# Mutational analysis of an antibody Fv against cytochrome b-c1 complex subunit 7-2

The site on mitochondrial cytochrome b-c1 complex subunit 7-2 from Arabidopsis thaliana is a largely helical patch of methionines and leucines bordered by charged and polar residues. A binder must cover the nonpolar surface while finding partners for the polar groups it shields from water.

Target sequence: MASFLQRLVDPRKNFLARMHMKSVSNRLRRYGLRYDDLYDPLYDLDIKEALNRLPREIVDARNQRLMRAMDLSMKHEYLPDNLQAVQTPFRSYLQDMLALVKRERAEREALGALPLYQRTIP

Starting Fv: VH: EVQLVQSGAEVKKPGASVKVSCKASGYDFILSFVHWVRQAPGQGLEWIGYIAAYSGKATYARKFQGRVTMTADTSTSTVYMELSSLRSEDTAVYYCARNRFLNFHVFPYWGQGTLVTVSS VL: DVQVTQSPSSLSASVGDRVTITCRSSQSLLDDDGFNYLSWYLHKPGKAPQLLIYEASTRASGVPDRFSGSGSGTDFTLTISSLQPEDFATYYCQQYYSRSYTFGQGTKVEIK

Predicted starting complex, target first:
């Protein structure tokens, strides 16, 4: 569990956490990104699997946000203020699928990690 | 795992062209910038340009404008850099390099390098 | 184009020495969010360059903690707190503030 991240993004637990979340929110808005867009499928097969299972339109929207952020970053620009204001940086689309994928992987590893006669094979 | 595998060494005569390939392993090729950097013998690193994989749009260093062309093939996850009107000072090891996810300006991933030798 | 100039061009040091390399930019590399657009790379002959530091002070994954970066605006420093035999290499700073990614001339570090 990423309890460190939960502490950093929970505004009710710490004054410094609220300052950090505000800074993260501002940066995400400037590039038109959501927090879930920051998950890198290259180094985490659960992320890759979750993205493969999400509806195509959600993945396409994620990719369009990422491509826009790439373009803005290379130009050293931000979204116009009116577009920054309508961003929803913390609206999640990945977390439920990721939790499911992690649960399924843990079940497979538990079955494979036991000797054959001790496995809980259905 | 990220891997960039470049084409093999090339020997060319002055005035010719060379096309170096860089095949990326990875599932987010479309979300990458691929940079080209060279090092001539006894010299430092020199940035040549980059290509945005999702659009095929490239930006070239001023020194190479007009002589370099970069292209991307998303179906094979391969980037190409072509350098024309070769001169002896173009003899160098050519590297492709790729950004980390969401850190578009730094290149932690590098190809093995391709030696291009230009001799008469 | 933004230019970066390194100093010194070369140095010799013993294992265990503290080594500092400086990089000066022709213009400020500091963005509106307080991030400096400067990286440090290590390069050994026959090998690909290796990223050490980005955003002036952030250590890349897998880089030993003896490497640190500091500075802001136009003046930057790479520090190796205790030089090891494997640190023999040429070190490059690289700006990425503009669309033209400029490397410094390099600093060759030789182990005595």
């Amino acid at each position: 569990m990423a309890s460190f991240l939960q502490r950093l993004v929970d505004p009710r637990k710490n004054f410094l956490a609220r300052m950090h979340m505000k800074s993260v929110s501002n940066r995400l808005r400037r590039y038109g990104l959501r927090y879930d867009d920051l998950y890198d499928p290259l180094y985490d097969l659960d992320i890759k699997e979750a993205l493969n299972r999400l509806p195509r339109e959600i993945v396409d929207a994620r990719n369009q946000r990422l491509m826009r952020a790439m373009d803005l970053s290379m130009k050293h620009e931000y979204l116009p203020d009116n577009l920054q204001a309508v961003q929803t940086p913390f609206r999640s689309y990945l977390q439920d699928m990721l939790a499911l994928v992690k649960r399924e992987r843990a079940e497979r590893e538990a079955l494979g990690a036991l000797p054959l006669y001790q496995r809980t094979i259905p | 795992e990220v891997q960039l595998v470049q084409s093999g060494a090339e020997v060319k005569k002055p005035g010719a062209s060379v096309k170096v390939s860089c095949k990326a392993s990875g599932y987010d090729f479309i979300l990458s910038f691929v940079h080209w950097v060279r090092q001539a013998p006894g010299q430092g690193l020199e940035w040549i340009g980059y290509i945005a994989a999702y659009s095929g749009k490239a930006t070239y260093a001023r020194k190479f404008q007009g002589r370099v062309t970069m292209t991307a093939d998303t179906s094979t996850s391969t980037v190409y850099m072509e350098l024309s009107s070769l001169r002896s000072e173009d003899t160098a090891v050519y590297y492709c390099a790729r950004n980390r996810f969401l850190n578009f300006h730094v290149f932690p991933y590098w190809g093995q390098g391709t030696l291009v030798t230009v001799s008469s | 184009d933004v230019q970066v100039t390194q100093s010194p061009s070369s140095l010799s040091a013993s294992v265990g020495d503290r080594v500092t390399i400086t990089c000066r930019s022709s213009q400020s590399l500091l963005d509106d969010d307080g991030f400096n657009y400067l990286s440090w790379y290590l390069h050994k002959p026959g090998k690909a360059p290796q990223l050490l530091i980005y955003e002036a002070s952030t250590r890349a994954s897998g880089v030993p903690d003896r490497f640190s970066g500091s500075g802001s605006g136009t003046d930057f420093t790479l520090t190796i707190s205790s030089l090891q035999p494997e640190d023999f290499a040429t070190y490059y700073c690289q700006q990425y503030y503009s669309r033209s990614y400029t490397f410094g001339q390099g600093t060759k570090v030789e182990i005595k």

All structures and binding effects described here are computed rather than measured. Numbering is sequential along each chain; binder residues are marked VH or VL, and unmarked residues belong to the target. Each candidate is built on and compared with the baseline, the best design so far.

## VH H105N/Y109W and VL Y37I

VH H105 hydrogen-bonds to S73 and touches M74, VH Y109 hydrogen-bonds to Y43, and VL Y37 rests against H76. If we introduce these mutations, predicted binding holds about steady, and the baseline stays.

In a shifted pose, VH W109 covers L42 and Y43, while the other two positions lose their partners. New bonds from VH Y54 to D71 may compensate.

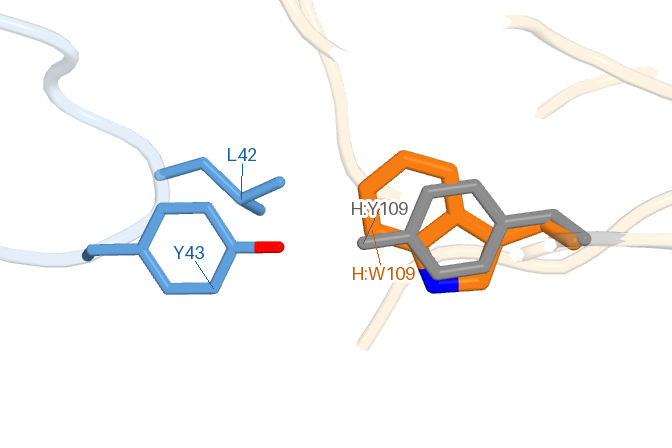
VH Y109W beside L42 and Y43, with the old binder overlaid on the new pose (old side chain gray, new orange, target blue). Each close-up shows one of several predicted models, with close polar atoms joined by dashes; a bond that most other predictions lack is treated as absent in the text.

## VH S55N/H105V and VL Y101F

VH S55 has no stable partner, VH H105 bonds to S73, and VL Y101 touches M74. The binder bearing these mutations probably engages the target less tightly in the model and is set aside.

The pose moves, VH V105 only grazes M1 and A2, and VL F101 leaves M74. Lost S73 bonds alone seem an insufficient explanation, since the previous candidate tolerates that loss.

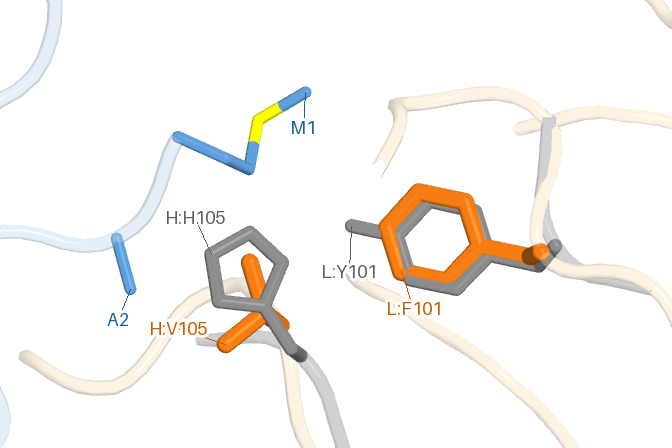
VH H105V and VL Y101F with M1 and A2, the old binder overlaid on the new pose.

## VH F104P

VH F104, in CDR-H3, lies against M70 and S73. For proline here, the prediction is enhanced binding, and this candidate becomes the baseline.

VH P104 keeps both contacts and adds M74. As the sole mutation, it earns the credit. Its compact ring plausibly fits the helix more closely while stiffening the loop.

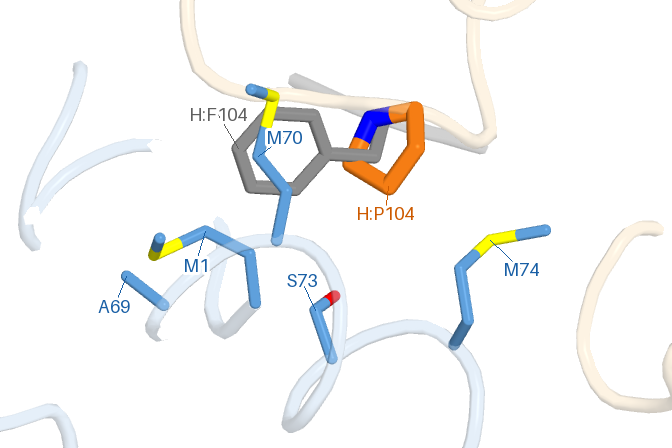
VH F104P with M70, S73 and M74.

## VH Y27H/L31Y/F33Y

In CDR-H1, VH Y27 touches L42, VH L31 meets L66, M67 and M70, and VH F33 covers M70 and M74. With these mutations introduced, we expect essentially steady binding, so the baseline stands.

VH Y31 gives up M70 but bonds to N63, VH Y33 retains both methionines, and VH H27 only brushes L42. Gains and losses appear to cancel.

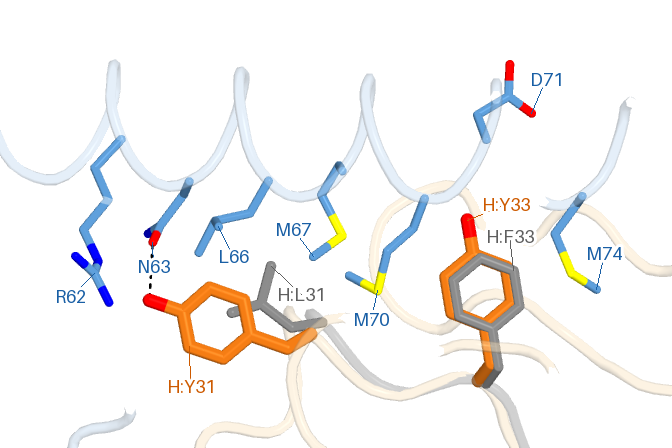
VH L31Y/F33Y with N63, L66, M67, M70 and M74.

## VH F101L/P104I and VL D32W/D33W

VH F101 sits against L38, Y39, D40 and L66, and VH P104 against M70, S73 and M74. VL D32 grazes Y78, while VL D33 forms salt bridges with R27 and R30. This binder is predicted to engage far less tightly than the baseline and is dropped.

No reliable pose emerges, so new contacts cannot be assigned. Removing an aromatic ring, a loop constraint and a paired charge together may be too disruptive.

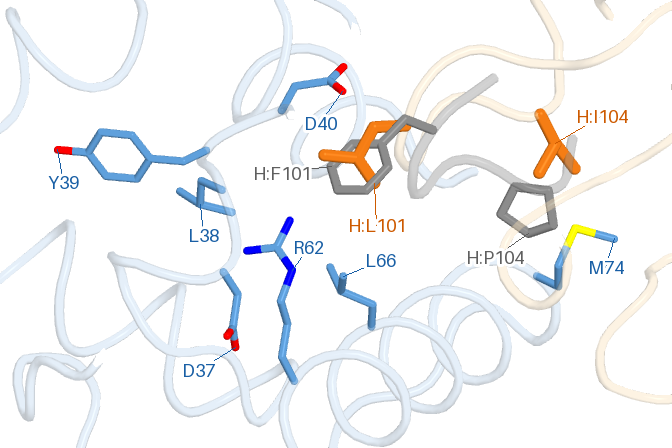
VH F101L/P104I with L38, Y39, D40, L66 and M74.

## VH L102S and VL T58W/Y101D

VH L102 touches M1 and L66, VL T58 bonds to R7, and VL Y101 contacts M74. The computed verdict is greatly reduced binding, and the baseline stays.

The pose shifts: VH S102 bonds to N14, VL W58 meets P11, R12 and R18, and VL D101 lacks a stable partner. Replacing two side chains on nonpolar surface with small polar ones is a likely cause.

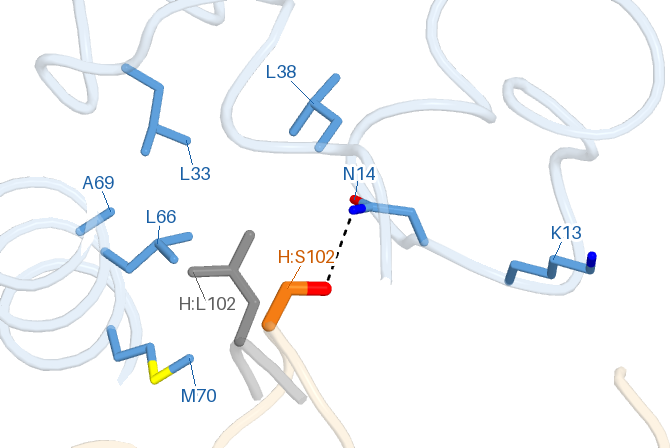
VH L102S with N14, L33, L38 and L66.

## VH Y54H/F101Y/H105R and VL F35D

VH Y54 touches M67, VH F101 lies between L66 and the stretch from L38 to D40, VH H105 bonds to S73, and VL F35 contacts F4 and R7. If we introduce all four mutations, we see tighter predicted binding, and they are carried forward.

VH Y101 keeps the ring contacts and adds hydrogen bonds to R62 and the backbone of D37 and Y39. VH R105 reaches H76, VL D35 pairs with R7, and VH H54 remains on M67. Adding polar bonds while preserving most packing probably helps, although no mutation is isolated.

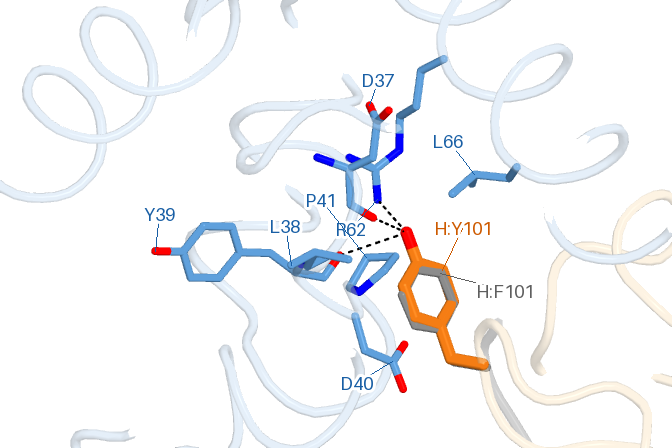
VH F101Y with D37, Y39, R62 and L66.

## VH H54Y/S55N/R100L and VL R99L

VH H54 touches M67, VH S55 is unengaged, VH R100 grazes Q6, and VL R99 skims M74 and K75. The modelled binder engages about as tightly as the baseline, which is retained.

VH Y54 adds a bond to D71, and the other new residues make little or no contact. Loss of the VL D35 salt bridge to R7 may offset that gain.

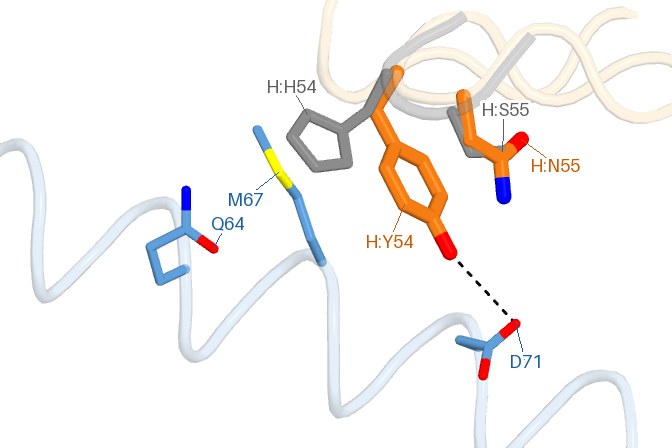
VH H54Y/S55N with Q64, M67 and D71.

## VH D28N/A52K and VL R99F

VH D28 brushes N63, VH A52 has no stable partner, and VL R99 skims M74 and K75. The prediction is no appreciable effect on binding, leaving the baseline in place.

VH K52 forms a salt bridge with D71, and VL F99 leans on K75. Salt bridges from VL to R7 and R27 disappear, which may balance the exchange.

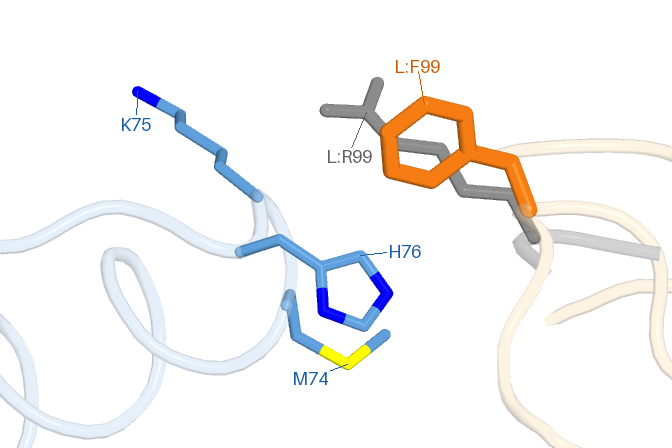
VL R99F with M74, K75 and H76.

## VH L102I and VL E55S/Y97Q

VH L102 contacts M1, L33, L38 and L66, VL E55 engages S3 and R7, and VL Y97 meets H76. Introducing these mutations leaves computed binding about steady, and the baseline stays.

VH I102 touches V9, L66 and M70, VL S55 still bonds to S3, and VL Q97 keeps a backbone bond to H76. Isoleucine presumably preserves the hydrophobic role of leucine.

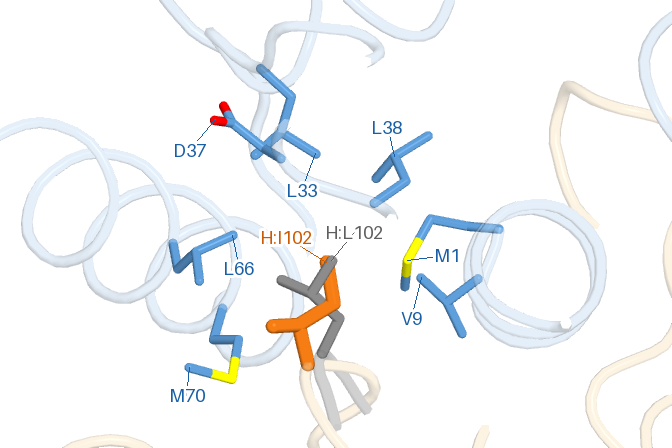
VH L102I with V9, L33, L38, L66 and M70.

## VH F33A/R105S and VL D31W/Y97L

VH F33 covers M70 and M74, VH R105 bonds to S73, M74 and H76, VL D31 grazes A2, and VL Y97 meets H76. The resulting binder is expected to engage less tightly and is not kept.

VH A33 scarcely reaches the methionines, and VH S105 disengages. VL W31 and VL L97 contact H76, but apparently cannot make up for the reduced cover over M70 and M74.

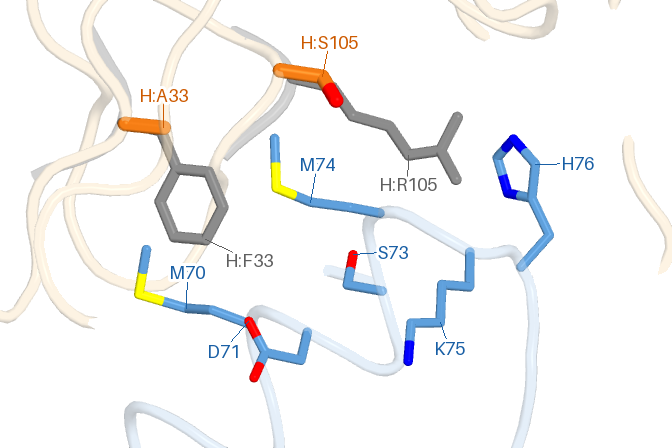
VH F33A/R105S with M70, S73, M74 and H76.

## VH S32Y/A52K/S55N

None of the three original residues holds a steady target contact. The predicted call is slightly enhanced binding, and this candidate becomes the baseline.

VH K52 pairs with D71 but approaches the like-charged K75, VH Y32 brushes D40 and M70, and VH N55 stays unengaged. The salt bridge may contribute, though it brings no net gain in the earlier VH A52K combination.

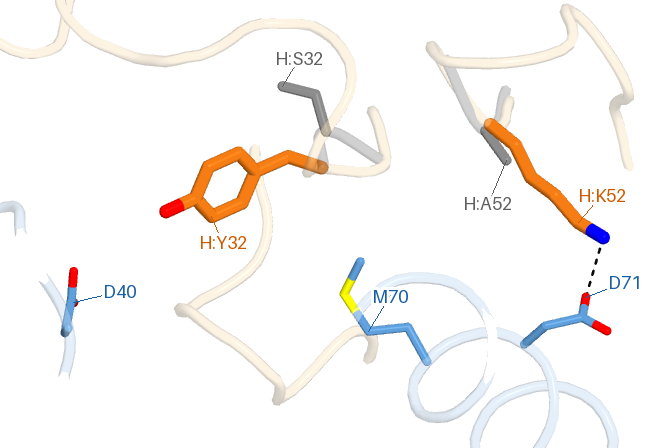
VH S32Y/A52K with D40, M70 and D71.

## VH H54L/Y101W and VL D33Y/R99E

VH H54 touches M67, VH Y101 bonds to D37, Y39 and R62, VL D33 pairs with R30, and VL R99 bonds to the K75 backbone. If we make these mutations, modelled binding loosens, so the baseline holds.

VH W101 replaces the tyrosine's network with a bond to the L38 backbone. VL Y33 hydrogen-bonds to R30 without pairing charges, VL E99 leaves K75, and VH L54 stays on M67. Poorer polar complementarity is a plausible cause.

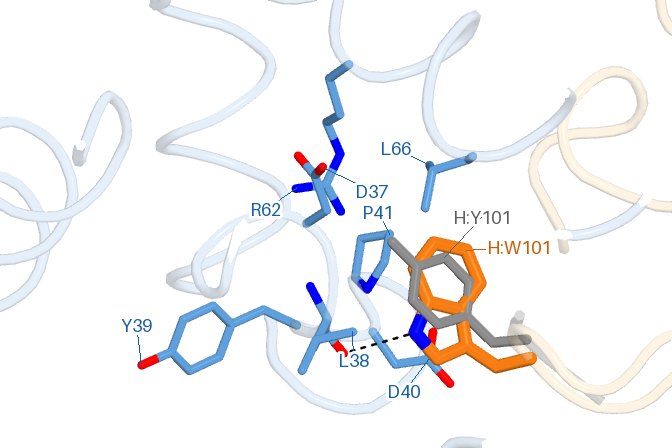
VH Y101W with D37, L38, Y39 and R62.

## VH R105H and VL R99L/Y101F

VH R105 engages S73 and M74, VL R99 contacts K75, and VL Y101 touches M74. The binder bearing these mutations is predicted to engage about as tightly as the baseline and does not replace it.

All three new residues touch M74, and VH H105 keeps the bond to the S73 backbone, which probably explains the tolerance.

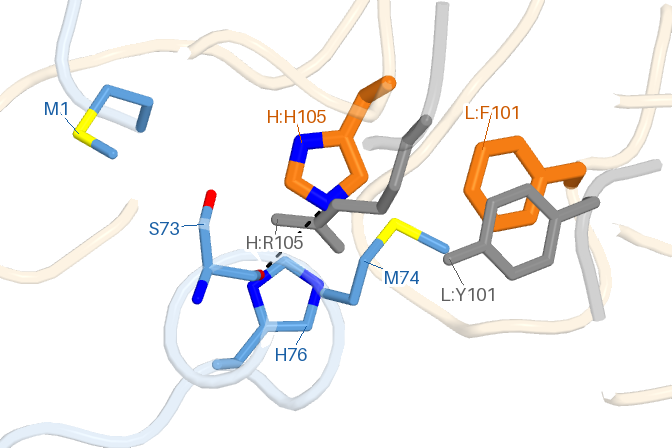
VH R105H and VL Y101F with S73, M74 and H76.

## The resulting design and what the target favors

The best design carries VH S32Y/A52K/Y54H/S55N/F101Y/F104P/H105R and VL F35D. Its predicted binding is far better than that of the starting Fv, and its interface is modelled with confidence.

Final Fv: VH: EVQLVQSGAEVKKPGASVKVSCKASGYDFILYFVHWVRQAPGQGLEWIGYIKAHNGKATYARKFQGRVTMTADTSTSTVYMELSSLRSEDTAVYYCARNRYLNPRVFPYWGQGTLVTVSS VL: DVQVTQSPSSLSASVGDRVTITCRSSQSLLDDDGDNYLSWYLHKPGKAPQLLIYEASTRASGVPDRFSGSGSGTDFTLTISSLQPEDFATYYCQQYYSRSYTFGQGTKVEIK

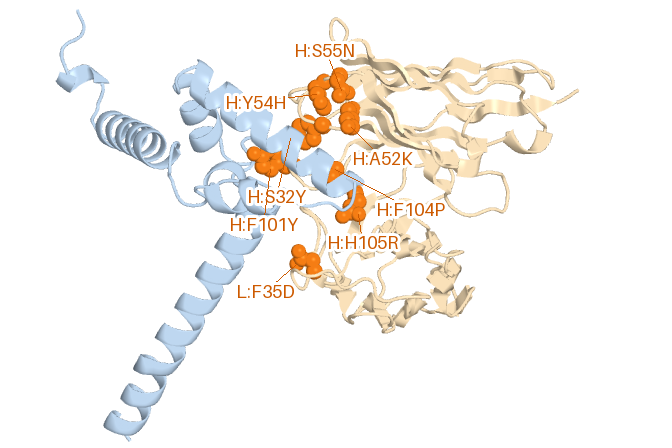
The final complex, with the target pale blue, the binder pale orange and side chains that differ from the start as orange spheres.

The predictions favor an interface centered on CDR-H3. Proline at VH 104, against M70, S73 and M74, has the clearest support. Evidence from combined mutations points to tyrosine at VH 101, for both packing and hydrogen bonds, leucine or isoleucine at VH 102 against L66, and arginine or histidine at VH 105 beside S73.

Around this core, the models favor an aromatic ring at VH 33 over the methionines, acidic residues at VL 33 and VL 35 facing target arginines, and, tentatively, lysine at VH 52 opposite D71. They disfavor combinations that put leucine or tryptophan at VH 101 while removing the VL D33 charge, or that leave the leucine and methionine patch to small side chains such as alanine, serine or aspartate.